# A minibinder on the helical face of YojE

The binder covers a helical surface of YojE, a protein from Bacillales. Aromatic and aliphatic side chains run through the middle of this surface, with glutamates and other polar residues along its borders. Structures and outcomes alike are computed here, so nothing said about binding comes from an experiment.

Target sequence: MEKENVNYQQLLEEYRSIWNNRLLTAKDQTSEETLIQAIKRELLDENSHPRIRKDKYEKFYSAVKRVTASQISNESKVKFIEMHIEMMEEIS

Starting binder, 83 residues: NKEKKIKKKVLKIFKKYAKELFKKGKISKKMFKAFIEIFELFEESDLSIKQVFRILKRLQFLGLDSKIVAKIFKEIKKIVKNQ

Here is the predicted structure of the unmutated complex.
Amino acid sequence: MEKENVNYQQLLEEYRSIWNNRLLTAKDQTSEETLIQAIKRELLDENSHPRIRKDKYEKFYSAVKRVTASQISNESKVKFIEMHIEMMEEIS
Amino acid sequence: NKEKKIKKKVLKIFKKYAKELFKKGKISKKMFKAFIEIFELFEESDLSIKQVFRILKRLQFLGLDSKIVAKIFKEIKKIVKNQ
Repeated sequence: MEKENVNYQQLLEEYRSIWNNRLLTAKDQTSEETLIQAIKRELLDENSHPRIRKDKYEKFYSAVKRVTASQISNESKVKFIEMHIEMMEEIS
Repeated sequence: NKEKKIKKKVLKIFKKYAKELFKKGKISKKMFKAFIEIFELFEESDLSIKQVFRILKRLQFLGLDSKIVAKIFKEIKKIVKNQ
């Protein structure tokens, strides 16, 4: 299995399991787009009221801890960590 | 093997600098813990040294500032040259 051919459907399924979360997919979103948006919303704590939102660094730590503690493959863990690092750079 | 040993040394350098940042109060305890968990995962992975560095240099946006990244890169070059 080559690293260039990322299976985003599998990653999205793993994400849903790890976060105990049913992600709603918009009509024209791919699995990759759904996953990217979910990661962004989580890091920005967008589901919380603006006044009580946790900062992105706390959310990043929580995400790293949750991913590393999960029962998914190391390959999937590395990809999730990479995606979170890339999103932190984007929203910085 | 040789690459695995070098990768372990590279990640040890990242850990060293993350610890220095924490001791200086430049990153929080939680960010320090996050960095350590990432480094240990990447050590166990099949990532090459080049891939590890490419991903981890982006930590400069999380507190591993560009001057430190340059120092890490210089230390990595010494390790590769000496191996």

The binder's helix 2 runs from the target's Tyr57, Phe60 and Tyr61, past Val64 and Thr68, to Asn74 and Val78. Its helix 3 follows the target's Glu82, Ile85, Glu86, Met88 and Glu89. Each design makes one mutation in the incumbent, the best design up to that point, and is compared with it.

## Beside the target's Glu89, Tyr61 and Thr68

The Phe61Gln design, altered in binder helix 3, ranks lower than the starting sequence. The phenylalanine rests against the target's Glu89, whereas glutamine finds no lasting partner. The binder's Leu62 also trades the target's Phe60 for Glu89, and its Leu59 picks up Phe60. The ring may help arrange this end of helix 3, and it stays.

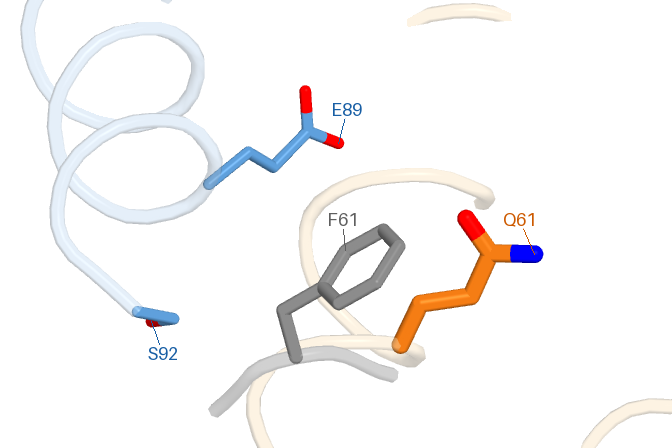
Phe61Gln near the target's Glu89 and Ser92, with the old side chain in gray, the new one in orange and target residues in blue. These views use one predicted model apiece and draw its polar contacts as dashes; some don't hold up in repeat predictions, and the text doesn't count them.

Ala34Asp, in helix 2, underperforms heavily in silico. Alanine nestles among the target's Phe60, Tyr61 and Val64, while aspartate only grazes Tyr61 and the binder adopts a different pose. This tight, nonpolar spot probably has neither room for a carboxylate nor a way to compensate its charge.

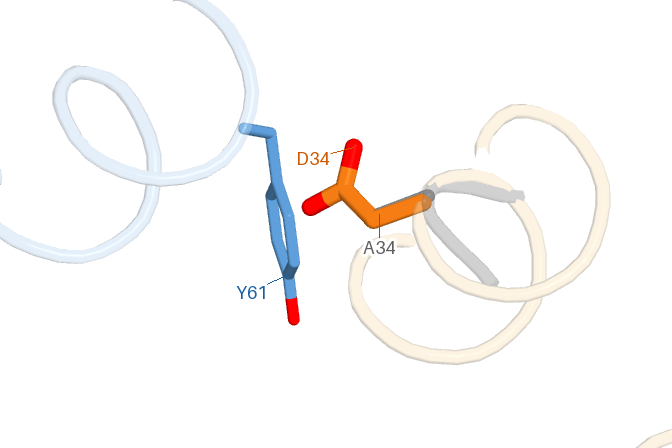
Ala34Asp beside the target's Tyr61, with the old binder laid onto the new pose.

The predicted effect of Glu37Thr is positive. Glutamate makes a hydrogen bond to the target's Thr68; threonine instead lies against both Val64 and Thr68, while the binder's Lys33 loosens from the target's Tyr61. A short, uncharged side chain with a methyl group plausibly suits the edge of the nonpolar patch better than a long acid. This design becomes the incumbent.

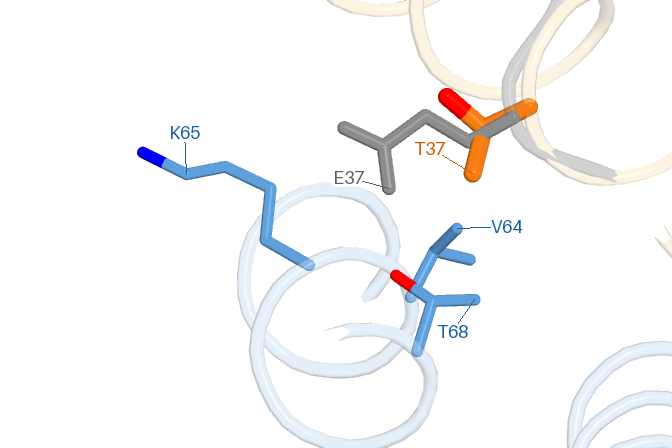
Glu37Thr with the target's Val64, Lys65 and Thr68.

## The charged margins

With Arg54Val, in helix 3, the design scores far below the incumbent. There the arginine forms a salt bridge with the target's Glu82, but valine only skims Val78 and Glu82. The binder's Leu41 also loses the target's Asn74, and its Ile55 loses Glu82. Valine is nonpolar and branched close to the backbone, so it may suit neither the helix nor the acidic neighbor; this design cannot separate those costs from the lost bridge.

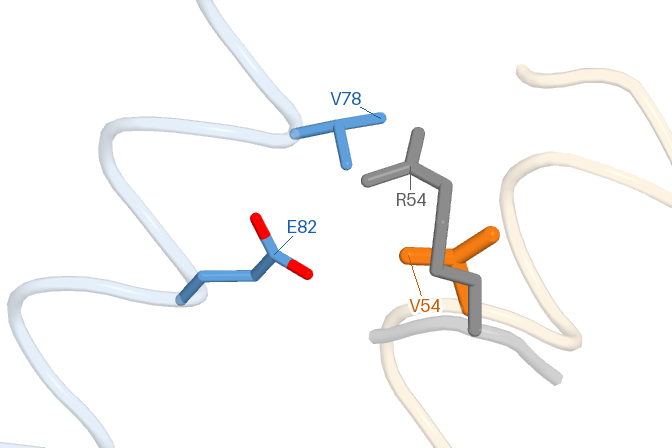
Arg54Val near the target's Val78 and Glu82, with the old binder laid onto the new pose.

Lys33Asn ranks about level with the incumbent and is not adopted. Both side chains merely brush the target's Tyr61, which suggests that this helix 2 position depends little on length or positive charge.

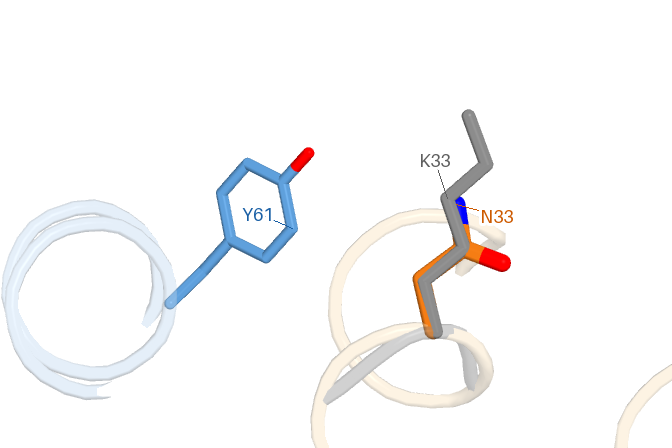
Lys33Asn next to the target's Tyr61.

One helical turn earlier, Lys30Pro has a negative predicted effect. Lysine forms a salt bridge with the target's Glu58 and leans on Tyr61. Proline keeps only the Tyr61 contact, although the binder's Lys33 returns to that ring too. The missing charge pair is a likely cost, and proline's constraint on the backbone may add to it.

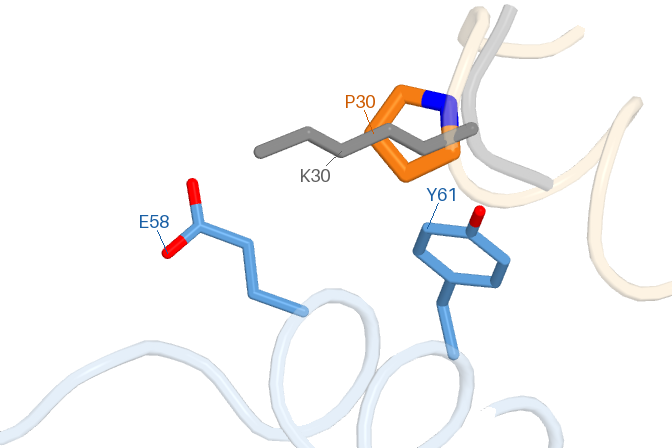
Lys30Pro with the target's Glu58 and Tyr61.

Swapping one base for another in helix 3, Lys57Arg leaves the ranking essentially unchanged. Neither side chain holds a contact with the target. Elsewhere, the binder's Lys33 gains the target's Tyr61 and its Leu41 loses Asn74, with no evident net consequence. The incumbent keeps lysine.

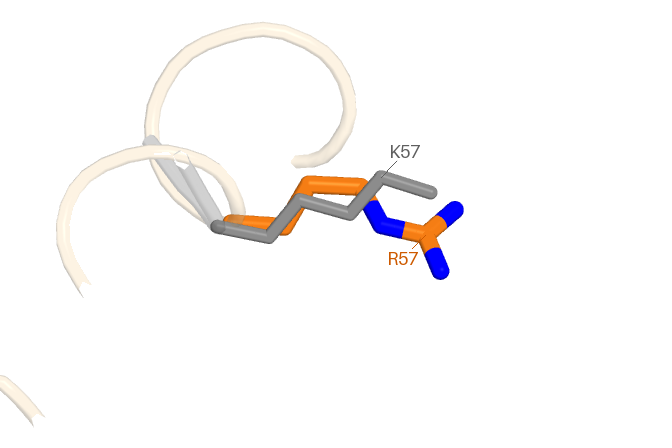
Lys57Arg, with no target residue close enough to be drawn.

The charge reversal Glu44Lys, in helix 2, also scores on a par with the incumbent. Glutamate has no persistent partner on the target, and lysine makes only glancing contact with its Asn74. Charge seems to matter little this far out, and the mutation is left behind.

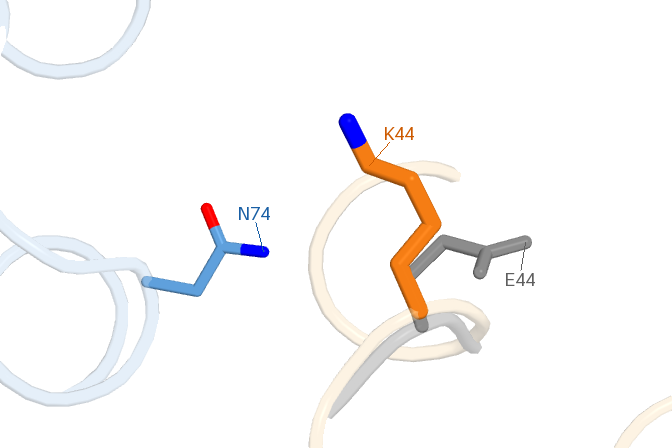
Glu44Lys beside the target's Asn74.

## Around the target's Phe60 and Ile85

Gln60Leu, in binder helix 3, outperforms the incumbent in silico. Neither glutamine nor leucine engages the target, so the differences lie elsewhere. The binder's Leu59 gains the target's Phe60, Lys33 settles against Tyr61, and Glu44 makes a backbone hydrogen bond to Asn74. Meanwhile, the binder's Phe42 lets go of the target's Ile81, and its Phe61 of Glu89.

Leucine favors helices and may steady helix 3 or its seating within the binder, but the contacts do not establish a cause. This design, carrying Thr37 and Leu60, is the new incumbent.

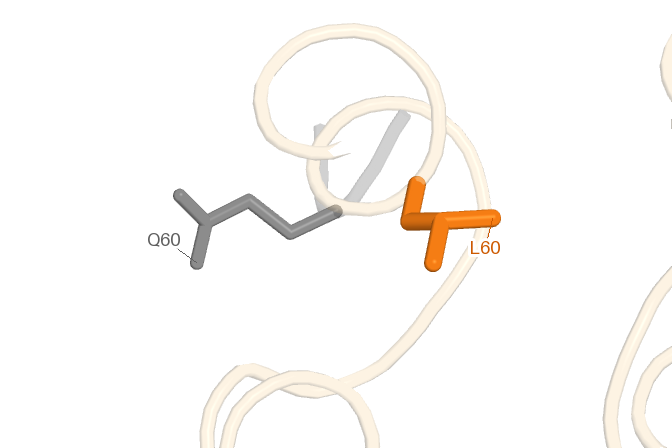
Gln60Leu, with the old binder laid onto the new pose and no target residue near enough to draw.

The Leu62Ile design ranks lower. In the incumbent, this helix 3 leucine touches the target's Ile85, Met88 and Glu89. Isoleucine retains Ile85 and Met88 but misses Glu89, and the binder's Glu44 loses its backbone hydrogen bond to the target's Asn74. Since the two residues are the same size, the position of the branch probably matters.

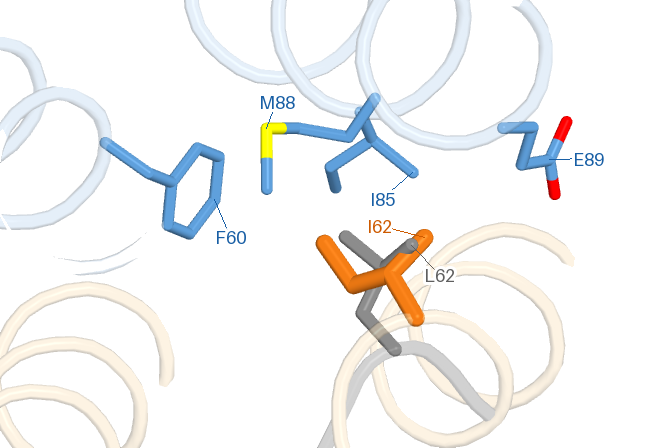
Leu62Ile among the target's Phe60, Ile85, Met88 and Glu89.

At the same position, Leu62Val has a strongly negative predicted effect. Valine reaches only the target's Glu89, and the binder moves. Its Lys30 leaves the target's Glu58 and Tyr61, and its Met31 leaves Phe60. New contacts, including binder Leu41 with target Lys65 and binder Phe42 with target Ile81, do not compensate. Valine shares isoleucine's early branch and is shorter, so it likely fills the site even less well.

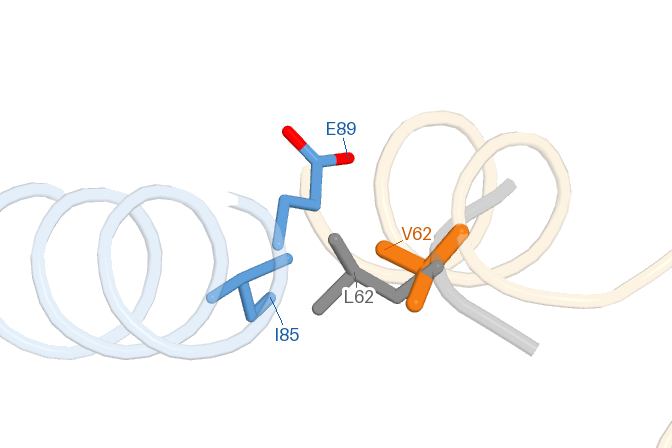
Leu62Val near the target's Ile85 and Glu89, with the old binder laid onto the new pose.

Ile38Tyr, in the middle of helix 2, scores well below the incumbent. Isoleucine bridges the target's Phe60, Val64 and Ile81, while tyrosine keeps Phe60 and Val64 but exchanges Ile81 for Tyr61. The binder is displaced: its Thr37 meets the target's Tyr61 and its Leu41 meets Val64 and Lys65, as Lys30 loses Glu58 and Tyr61 and Met31 loses Tyr57. The long, hydroxyl-tipped ring appears too bulky for the space between the target's helices.

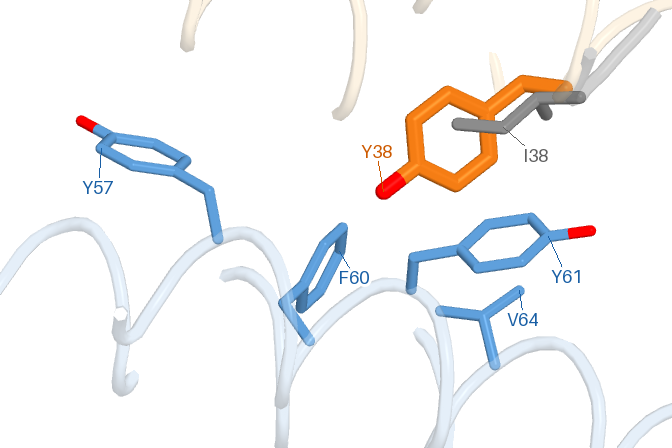
Ile38Tyr with the target's Tyr57, Phe60, Tyr61 and Val64, the old binder laid onto the new pose.

Leu59Glu, in helix 3, underperforms by a wide margin in silico. Leucine lies against the target's Phe60 and Ile85. With glutamate, the prediction yields no reliable placement of the binder, so there are no new contacts to interpret. Burying an acid against nonpolar side chains, close to the target's own glutamates, is a likely cause.

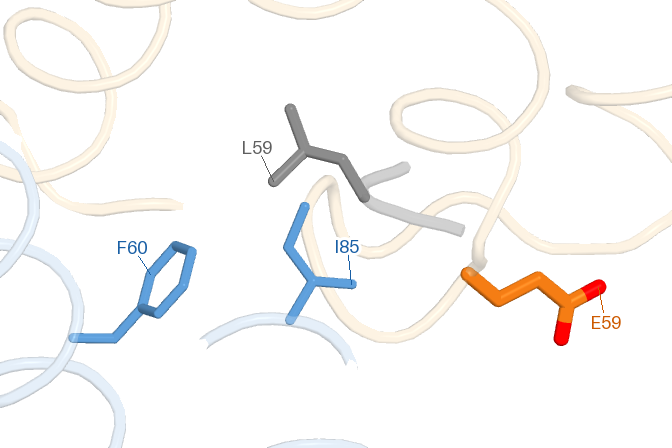
Leu59Glu near the target's Phe60 and Ile85, with the variant laid onto the earlier design's pose.

## The target's Glu82 flank and Met88 end

Arg54Asn ranks roughly even with the incumbent, which keeps arginine. Asparagine gives up the salt bridge to the target's Glu82 without finding another stable contact, and the backbone hydrogen bond from binder Glu44 to target Asn74 disappears. Neither interaction therefore looks essential. Valine's large penalty may owe more to its shape or nonpolar character than to the missing charge, although it was tested before Leu60 was present.

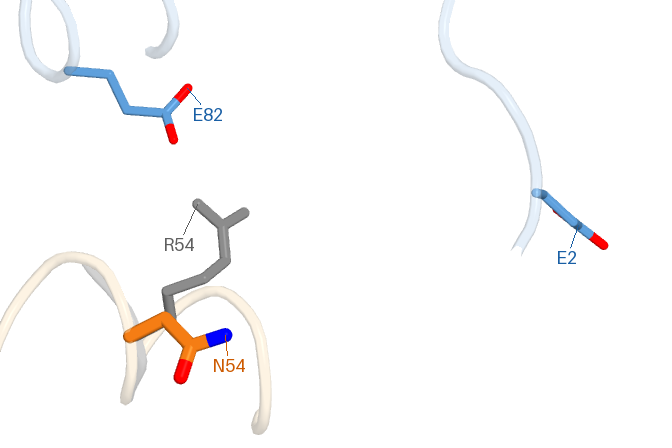
Arg54Asn with the target's Glu2 and Glu82.

In the loop between binder helices 2 and 3, Leu47Trp ranks much lower. Leucine rests on the target's Val78. Tryptophan keeps that contact, reaches Glu82 and forms a hydrogen bond to Glu75. The binder's Phe42 regains the target's Ile81, while its Glu44 loses the backbone bond to Asn74. These contacts do not explain so large a drop, though the bulky indole may strain the loop.

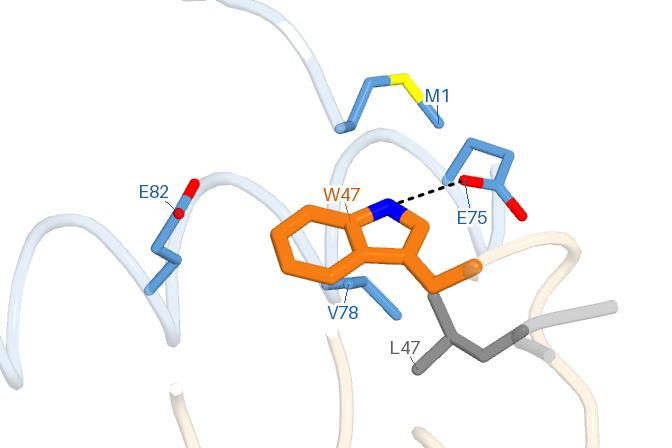
Leu47Trp among the target's Met1, Glu75, Val78 and Glu82.

Back in helix 3, the predicted effect of Leu62Trp is sharply negative. Tryptophan keeps the target's Met88 and Glu89 but exchanges Ile85 for Tyr57, and the binder repositions. Its Lys30 moves from the target's Glu58 and Tyr61 to Asp55 and Tyr57, its Met31 loses Phe60, and its Thr37 meets Tyr61. The indole probably cannot fit where leucine sits without disturbing helix 2 as well.

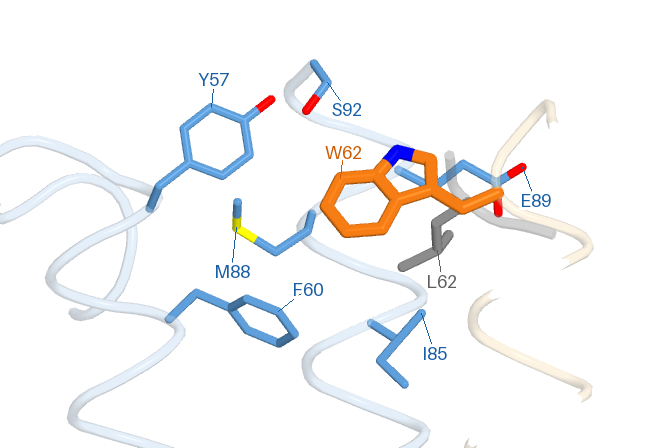
Leu62Trp with the target's Tyr57, Phe60, Ile85, Met88, Glu89 and Ser92, the old binder laid onto the new pose.

Leu62Phe scores far below the incumbent too. Phenylalanine touches the target's Met88 and Glu89 but loses Ile85, and the binder's Lys30, Met31 and Thr37 change partners as they do with tryptophan. Smaller, larger and differently branched residues all fare worse at position 62, which suggests that the site selects for leucine's shape as well as its nonpolar character.

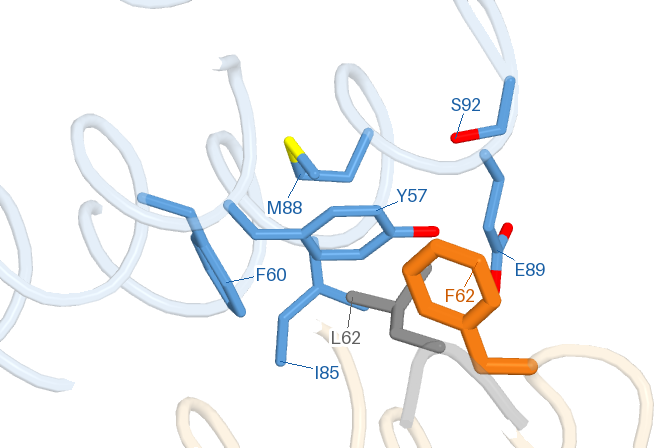
Leu62Phe with the target's Tyr57, Phe60, Ile85, Met88, Glu89 and Ser92.

## The interface as a whole

The best design carries Glu37Thr and Gln60Leu. It ranks higher than the starting binder, and its interface is predicted with confidence.

Final binder: NKEKKIKKKVLKIFKKYAKELFKKGKISKKMFKAFITIFELFEESDLSIKQVFRILKRLLFLGLDSKIVAKIFKEIKKIVKNQ

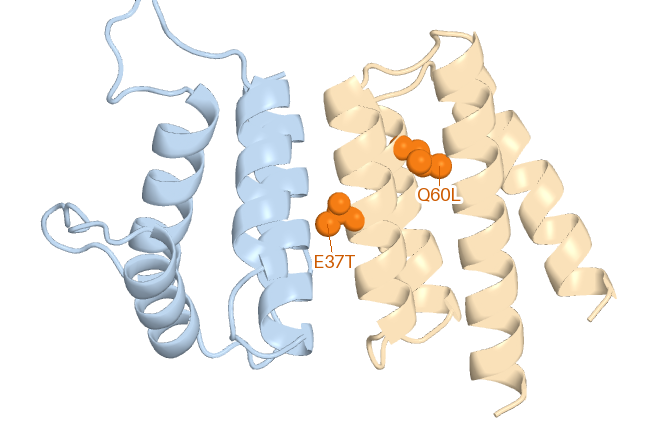
The whole final complex, with the target in pale blue, the binder in pale orange and the side chains that differ from the start as orange spheres.

The predictions favor a closely fitted nonpolar center. The binder needs a small residue like Ala34 against the target's Phe60 and Tyr61, and an aliphatic one like Ile38 between Phe60, Val64 and Ile81. Leucine suits binder position 59, over the target's Phe60 and Ile85, and position 62, against Ile85, Met88 and Glu89. The binder's Leu47, Leu41 and Phe42 cover the target's Val78, and its Met31 covers Tyr57 and Phe60, though of these only Leu47 is tested.

Around that center, the predictions prefer threonine to glutamate at binder position 37, lysine to proline at 30, and both Leu60 and Phe61 to glutamine. Binder position 54 accepts polar arginine or asparagine, and positions 33, 44 and 57 tolerate the substitutions tried. The binder's Arg58 pairs with the target's Glu86 and Glu89, but its contribution is untested.

The changes to avoid, by these predictions, are acids at binder positions 34 and 59, aromatic rings at 38, 47 and 62, and residues branched close to the backbone at 54 and 62. Added bulk is disfavored at these aliphatic positions even when it reaches new target residues.